# Fitting a helical minibinder to a beetle rhodanese domain-containing protein

An arginine stands out on this target, its positive charge facing glutamates of the starting design, a 63-residue minibinder of three helices. The target is a rhodanese domain-containing protein from Cucujiformia, possibly just one domain of it. Every structure and outcome here comes from computer prediction, and none from experiment.

Target: MFSGKLLFSVFNTALKSYSSKVVNIGNSKTFVYNVINSKYFSTEVNVVTFEDIKKIKPEENVVLIDVREPLELKETGVIPGSINIPLGEVEVAFTQTTDQVFLKKYGKPKPAPSDPIIFSCKAGIRSAKAQTIVQNMGYLNVKNYLGGWIDWDTNKK

Starting binder: SKEELLKEIAELIEENGSKLSAKQFNEMVSIAARGAAQAEKKSPEYLEEALEEMRKIVEEAEQ

That arginine is target Arg126. Each trial makes several swaps in the incumbent, the best binder so far, and is compared with it.

## Lys42→Asn and Glu49→Arg

Q: Binder Lys42 grazes target Asp151, while Glu49 lies against target Lys122 and Ala123 and forms a salt bridge with Arg126. What do asparagine and arginine do here?

A: Predicted affinity is far lower, and no reliable pose emerges. Arg49 would put positive charge beside target Lys122 and Arg126, so repulsion is a plausible cause.

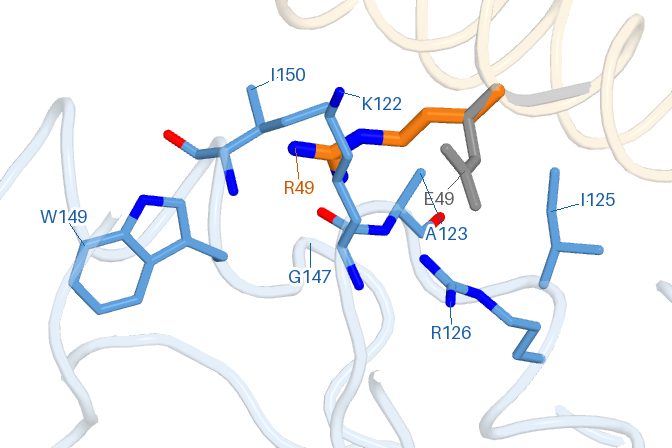
Glu49→Arg overlaid on the incumbent's pose near target Lys122 and Arg126, with the old side chain gray, the new one orange and target residues blue. The close-ups each come from a single predicted structure, whose polar contacts are dashed; the text counts only contacts that most of the models share.

## Glu14→Pro, Glu27→Asn and Glu53→Lys

Q: Binder Glu14 touches target Thr13, Glu27 pairs with target Lys129, and Glu53 rests on target Ile125 while pairing with Arg126 and Lys129. What if all three change?

A: The variant ranks far lower, without a convincing placement. Proline may disrupt the first helix, and the other swaps remove negative charge facing a positive patch.

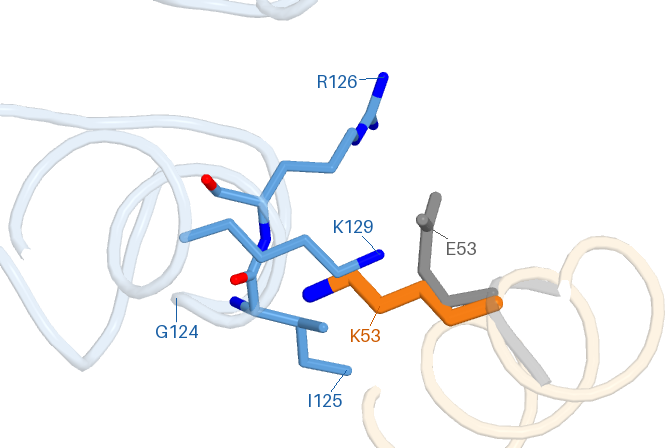
Glu53→Lys overlaid on the incumbent's pose near target Ile125, Arg126 and Lys129.

## Ile13→Val, Ser30→His and Lys56→Gln

Q: Binder Ile13 meets target Thr13 and hydrogen-bonds through its backbone to Ser17. Ser30 touches target Tyr40, and Lys56 sits near the like-charged target Arg126. How do these swaps fare?

A: They underperform badly in silico, leaving the pose uncertain. Removing a like charge looks harmless, so weaker valine packing or histidine's rigid ring may be responsible, but the contacts cannot say.

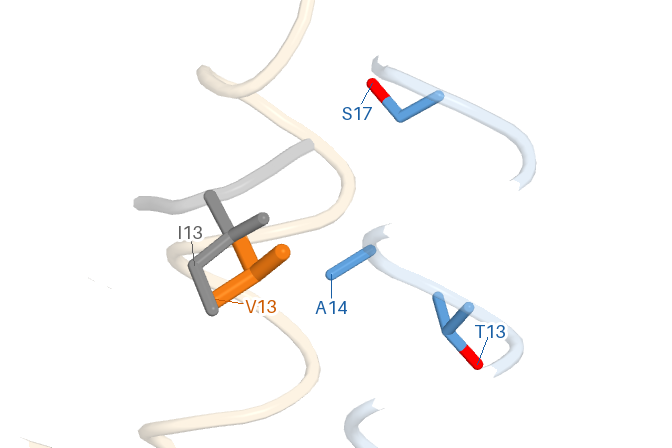
Ile13→Val near target Thr13, Ala14 and Ser17.

## Lys42→Asn, Glu45→Asp and Glu49→Leu

Q: Binder Lys42 skims target Asp151, Glu45 leans on target Ile150, and Glu49 pairs with target Arg126. What follows from these replacements?

A: By the model, binding is much less likely, and no dependable pose forms. Leucine cannot make the salt bridge, although Lys42→Asn, shared with the first trial, is also a suspect.

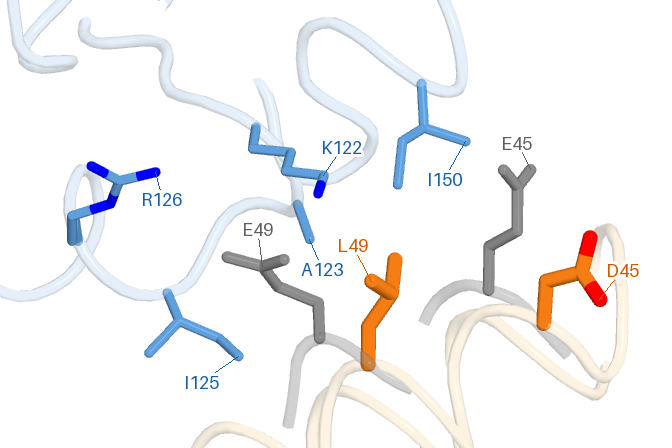
Glu49→Leu and Glu45→Asp near target Lys122, Arg126 and Ile150.

## Gln38→Tyr and Glu40→Gln

Q: Binder Gln38 touches target Leu146 and hydrogen-bonds to its backbone. Glu40 lies against target Gly4 and Leu6, bonding to the backbone of Lys5 and Leu6. What changes with tyrosine and glutamine?

A: This is expected to be a weaker binder. The pose shifts, Tyr38 keeps only the packing, and Gln40 just brushes target Ser3. Losing the backbone bonds probably matters, as a carboxylate suits the exposed NH groups at the start of a helix.

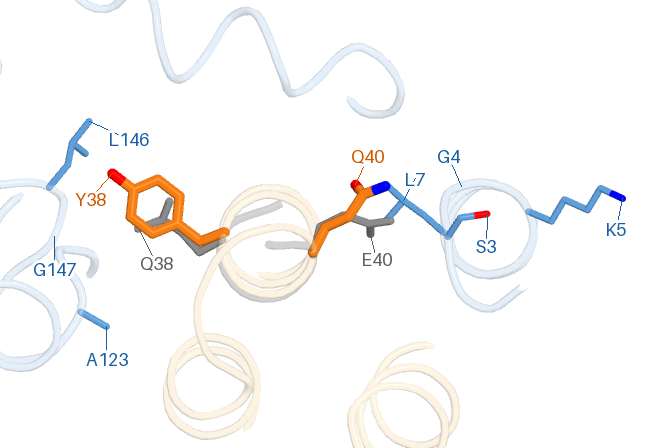
Glu40→Gln and Gln38→Tyr near target Gly4, Lys5 and Leu146.

## Ala36→Ile and Glu40→Ala

Q: Binder Ala36 nestles against target Leu6, near Glu40's bonds to the target backbone. What if both positions carry these nonpolar replacements?

A: Predicted affinity is lower. Ile36 reaches target Leu7 and Ala40 touches Phe2, but this packing apparently does not repay the lost hydrogen bonds.

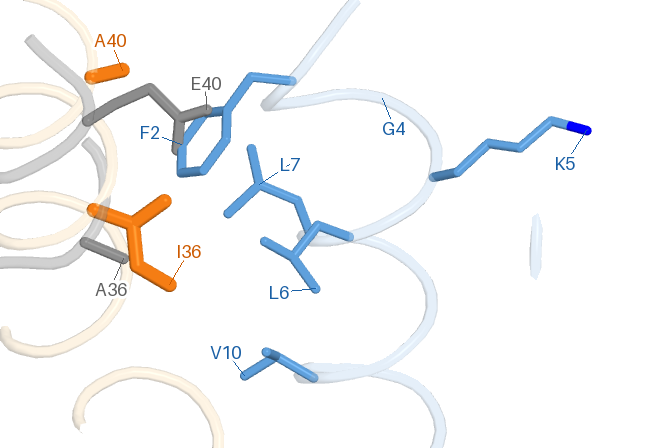
Glu40→Ala and Ala36→Ile near target Phe2, Leu6 and Leu7.

## Phe25→Tyr, Asn26→Phe and Tyr46→Ala

Q: Binder Phe25 covers target Ala14, Ser17 and Tyr18, and Asn26 touches target Val35. Tyr46 lies across target Ala123, Gly147 and Ile150, bonding to Gly147's backbone. What does rearranging the aromatics do?

A: It ranks lower. In an altered pose, Tyr25 meets target Leu15, Phe26 meets Phe11, and Ala46 hardly reaches the target. The first helix also loses contacts. Removing Tyr46's broad ring may help unseat the binder.

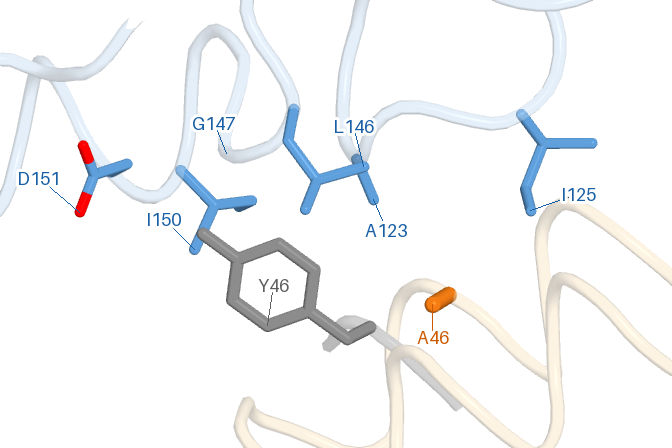
Tyr46→Ala near target Ala123, Gly147 and Ile150.

## Ala36→Lys and Glu40→Asp

Q: Binder Ala36 and Glu40 both contact target Leu6. What comes of lengthening one and shortening the other?

A: The variant underperforms in silico. The binder moves, Lys36 hydrogen-bonds to target Asn37, and Asp40 finds no lasting partner. Aspartate may be too short for the backbone bonds, or lysine ill-suited to the leucine surface.

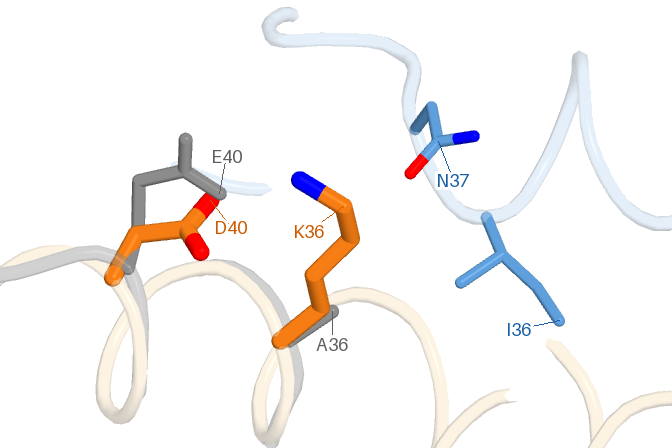
Ala36→Lys and Glu40→Asp near target Ile36 and Asn37, with the old binder overlaid on the new pose.

## Glu40→Phe and Ala50→Leu

Q: Binder Glu40 bonds to the backbone of target Lys5 and Leu6, while Ala50 grazes target Ile125. How do larger hydrophobic residues fare?

A: A much weaker binder is expected, with no trustworthy pose. Phenylalanine cannot replace those hydrogen bonds, and leucine may crowd its surroundings.

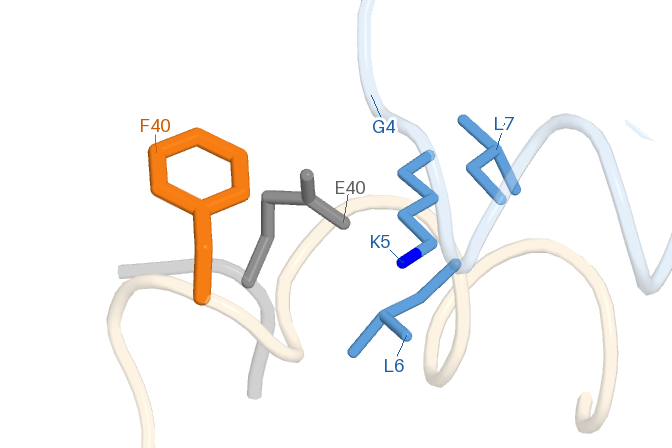
Glu40→Phe overlaid on the incumbent's pose near target Gly4, Lys5 and Leu6.

## Phe25→Arg and Tyr46→Leu

Q: Binder Phe25 rests by target Tyr18, and Tyr46 by target Gly147 and Ile150. What happens without either ring?

A: The design ranks far lower and has no clear placement. Arg25 would bring charge to a largely nonpolar patch near target Lys21, and Leu46 lacks tyrosine's hydroxyl. Either could be costly.

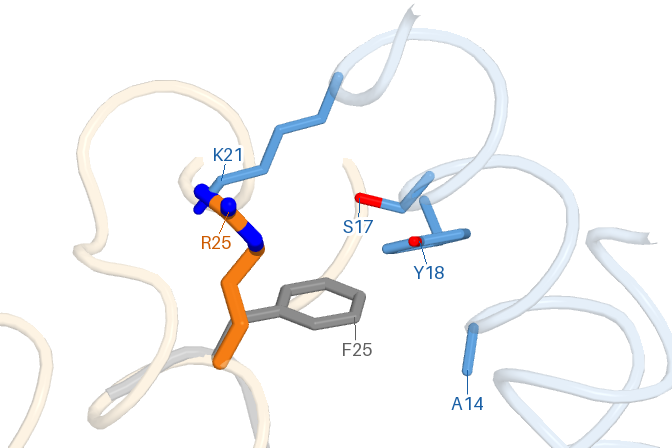
Phe25→Arg overlaid on the incumbent's pose near target Ala14, Tyr18 and Lys21.

## Ala22→Leu and Ser30→Gln

Q: Binder Ala22 only skims target Lys21, and Ser30 touches target Tyr40. What do longer side chains bring?

A: Predicted affinity is higher, and both swaps enter the incumbent. Leu22 settles against target Tyr18 and Val22, while Gln30 touches target Val35 and bonds to its backbone. Binder Asn26 and Val29 also engage target Tyr18. The extra reach seems to fill unused space, though the credit cannot be divided.

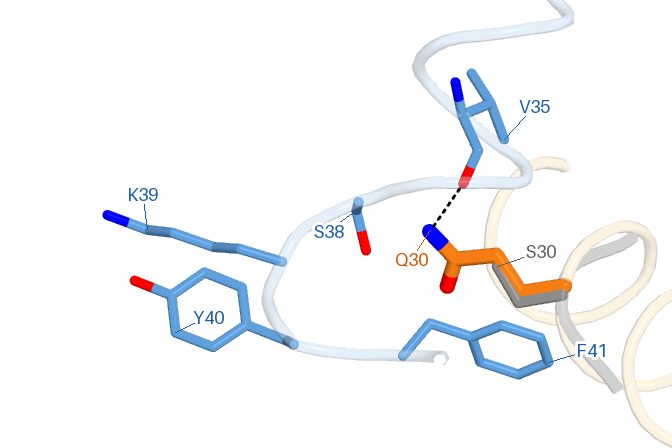
Ser30→Gln near target Val35, Ser38 and Tyr40.

## Leu20→Val, Glu40→Arg and Glu49→Asp

Q: Binder Leu20 bonds through its backbone to target Lys21, Glu40 holds the target backbone at Lys5 and Leu6, and Glu49 pairs with target Arg126. What results from these swaps?

A: Binding is less likely, by the model. Val20 keeps its bond, but Arg40 merely touches target Phe2. Asp49 retains the packing without the salt bridge, suggesting that length matters as well as charge.

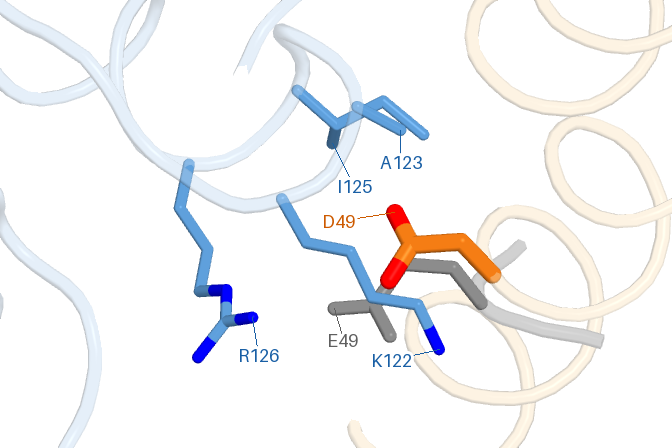
Glu49→Asp near target Lys122, Ala123 and Arg126.

## Arg34→Ile and Ile57→Val

Q: Binder Arg34 now lies against target Phe41 and Leu146, bonding to Phe41's backbone. Ile57 has no consistent target contact. What does shortening both do?

A: The variant outperforms in silico and becomes the incumbent. Ile34 contacts target Tyr40 and Ile125, and binder Glu49 gains a salt bridge with target Lys122. This hydrophobic spot near positive residues plausibly prefers isoleucine to arginine. Val57 remains off the interface but could act indirectly.

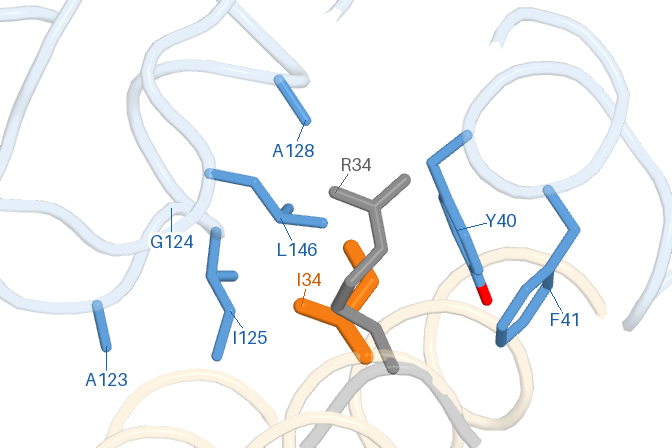
Arg34→Ile near target Tyr40, Phe41 and Ile125.

## Ala32→Glu, Ala36→Phe and Ala39→Tyr

Q: Binder Ala32 touches target Val10, Ala36 touches target Leu6, and Ala39 grazes that same leucine. What if all three grow?

A: Predicted affinity is far lower. Glu32 bonds to target Phe11's backbone and both rings reach Leu6, but the pose shifts and the first helix loses contacts with target Ser9, Thr13 and Lys21. The added bulk probably displaces the binder.

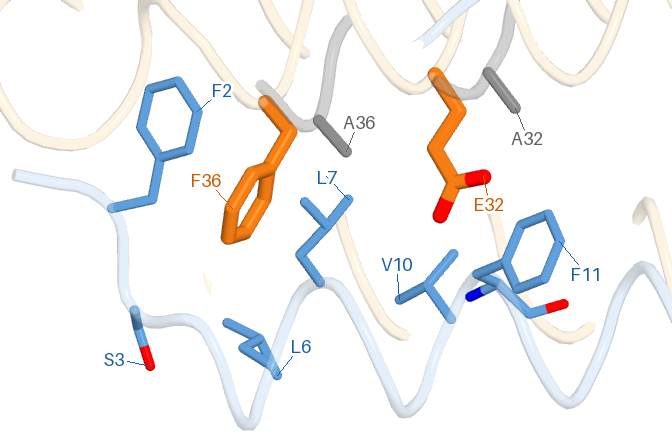
Ala36→Phe and Ala32→Glu near target Leu6, Leu7 and Val10.

## Ala39→Thr and Glu40→Arg

Q: Binder Ala39 lightly touches target Leu6, and Glu40 bonds to its backbone. How do threonine and arginine compare?

A: They rank far lower. Neither holds a target contact, and the repositioned binder loses packing against target Ser9 and Thr13. Losing the carboxylate is again a likely contributor.

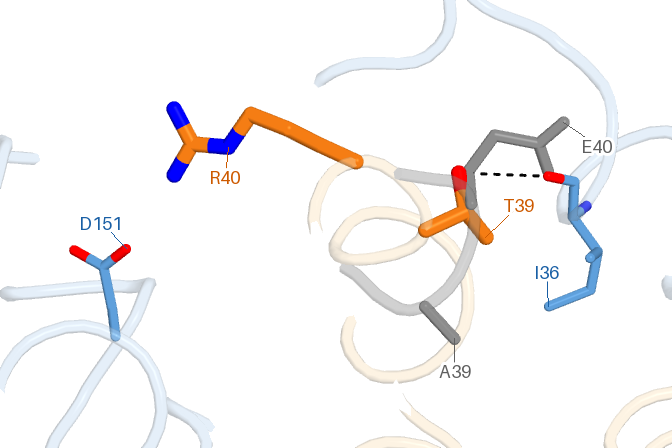
Glu40→Arg and Ala39→Thr with target Ile36 and Asp151, the old binder overlaid on the new pose.

## Leu20→Tyr, Ala39→Met and Glu53→Met

Q: Binder Leu20 bonds to target Lys21, Ala39 skims target Leu6, and Glu53 rests on target Ile125 while pairing with Arg126. What do these replacements yield?

A: The model finds binding much less likely and offers no credible pose. Met53 cannot form the salt bridge, and bulk at the other positions may add strain.

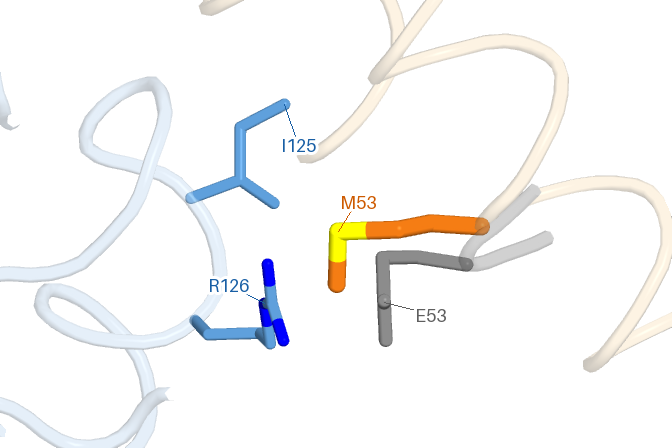
Glu53→Met near target Ile125 and Arg126.

## Glu14→Lys, Phe25→Leu and Ala33→Ser

Q: Binder Glu14 touches target Thr13, Phe25 now meets target Ser17, Tyr18 and Lys21, and Ala33 meets target Ile36 and Phe41. How does this combination fare?

A: It is expected to be a stronger binder and takes over as the incumbent. Lys14 keeps target Thr13 despite nearing the like-charged Lys16, Leu25 keeps Tyr18 and Lys21, and Ser33 keeps Ile36. Binder Asn26 gains a backbone hydrogen bond to target Tyr18. Leucine may allow a closer fit, but the contacts explain little of the gain.

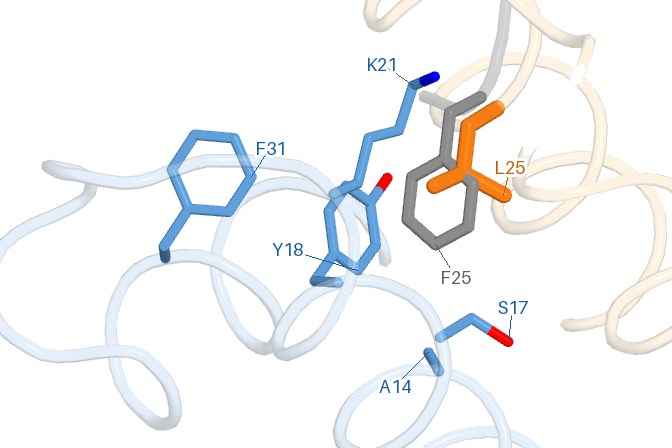
Phe25→Leu near target Ser17, Tyr18 and Lys21.

## Ile31→Thr, Ala36→Ile and Glu40→Ala

Q: Binder Ile31 rests on target Ile125, Ala36 on target Leu6, and Glu40 bonds to the nearby target backbone. What do these swaps do in this incumbent?

A: They underperform in silico. The pose changes: Thr31 keeps target Ile125, Ile36 loses touch, and Ala40 lands on target Val32. The latter two swaps also ranked lower without Ile31→Thr, so they probably account for the decline.

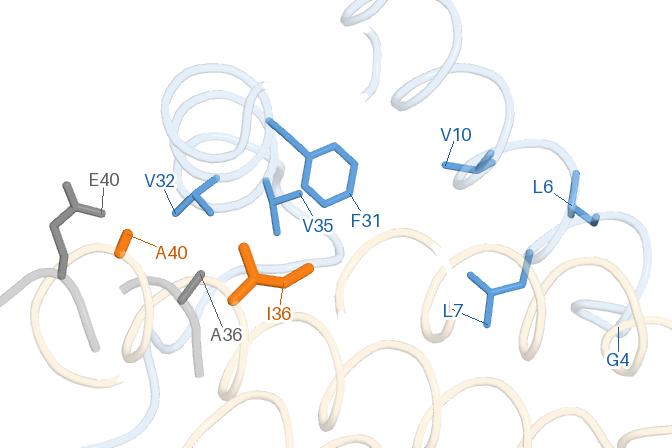
Glu40→Ala and Ala36→Ile near target Gly4, Leu6 and Val32.

## The resulting design

The best design carries Glu14→Lys, Ala22→Leu, Phe25→Leu, Ser30→Gln, Ala33→Ser, Arg34→Ile and Ile57→Val. It ranks far higher than the start, with a confidently predicted interface.

Final binder: SKEELLKEIAELIKENGSKLSLKQLNEMVQIASIGAAQAEKKSPEYLEEALEEMRKVVEEAEQ

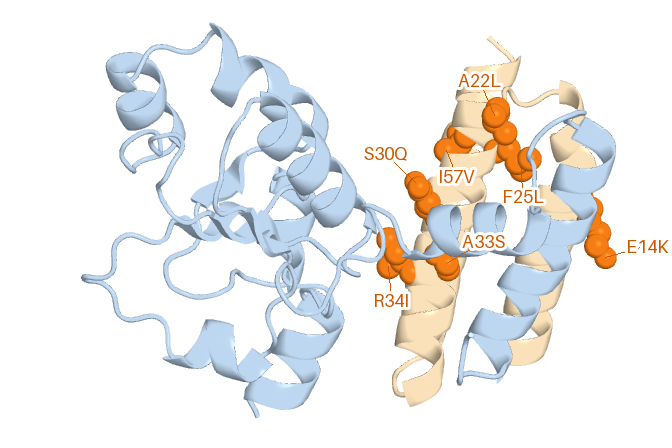
The final complex, with the target pale blue, the binder pale orange and side chains that differ from the start as orange spheres.

## What this target wants

The predictions favor hydrophobic packing supported by well-placed polar groups. On the binder's second helix, that means leucines at 22 and 25 around target Tyr18, glutamine at 30 reaching target Val35's backbone, and isoleucine at 34 beside target Phe41 and Ile125. Alanines at 32, 36 and 39 appear to leave room for target Leu6 and Val10.

They also favor keeping binder Glu40 against the backbone of target Lys5 and Leu6, Gln38 at target Leu146, Tyr46 over target Gly147 and Ile150, and Glu49 and Glu53 facing target Arg126.

The changes to avoid, by the model, are bulk near target Leu6, loss of binder Tyr46, and shortening, neutralizing or reversing those glutamates. Every variant replacing Glu40 ranks lower, but since swaps always come in groups, each single-position preference remains an inference.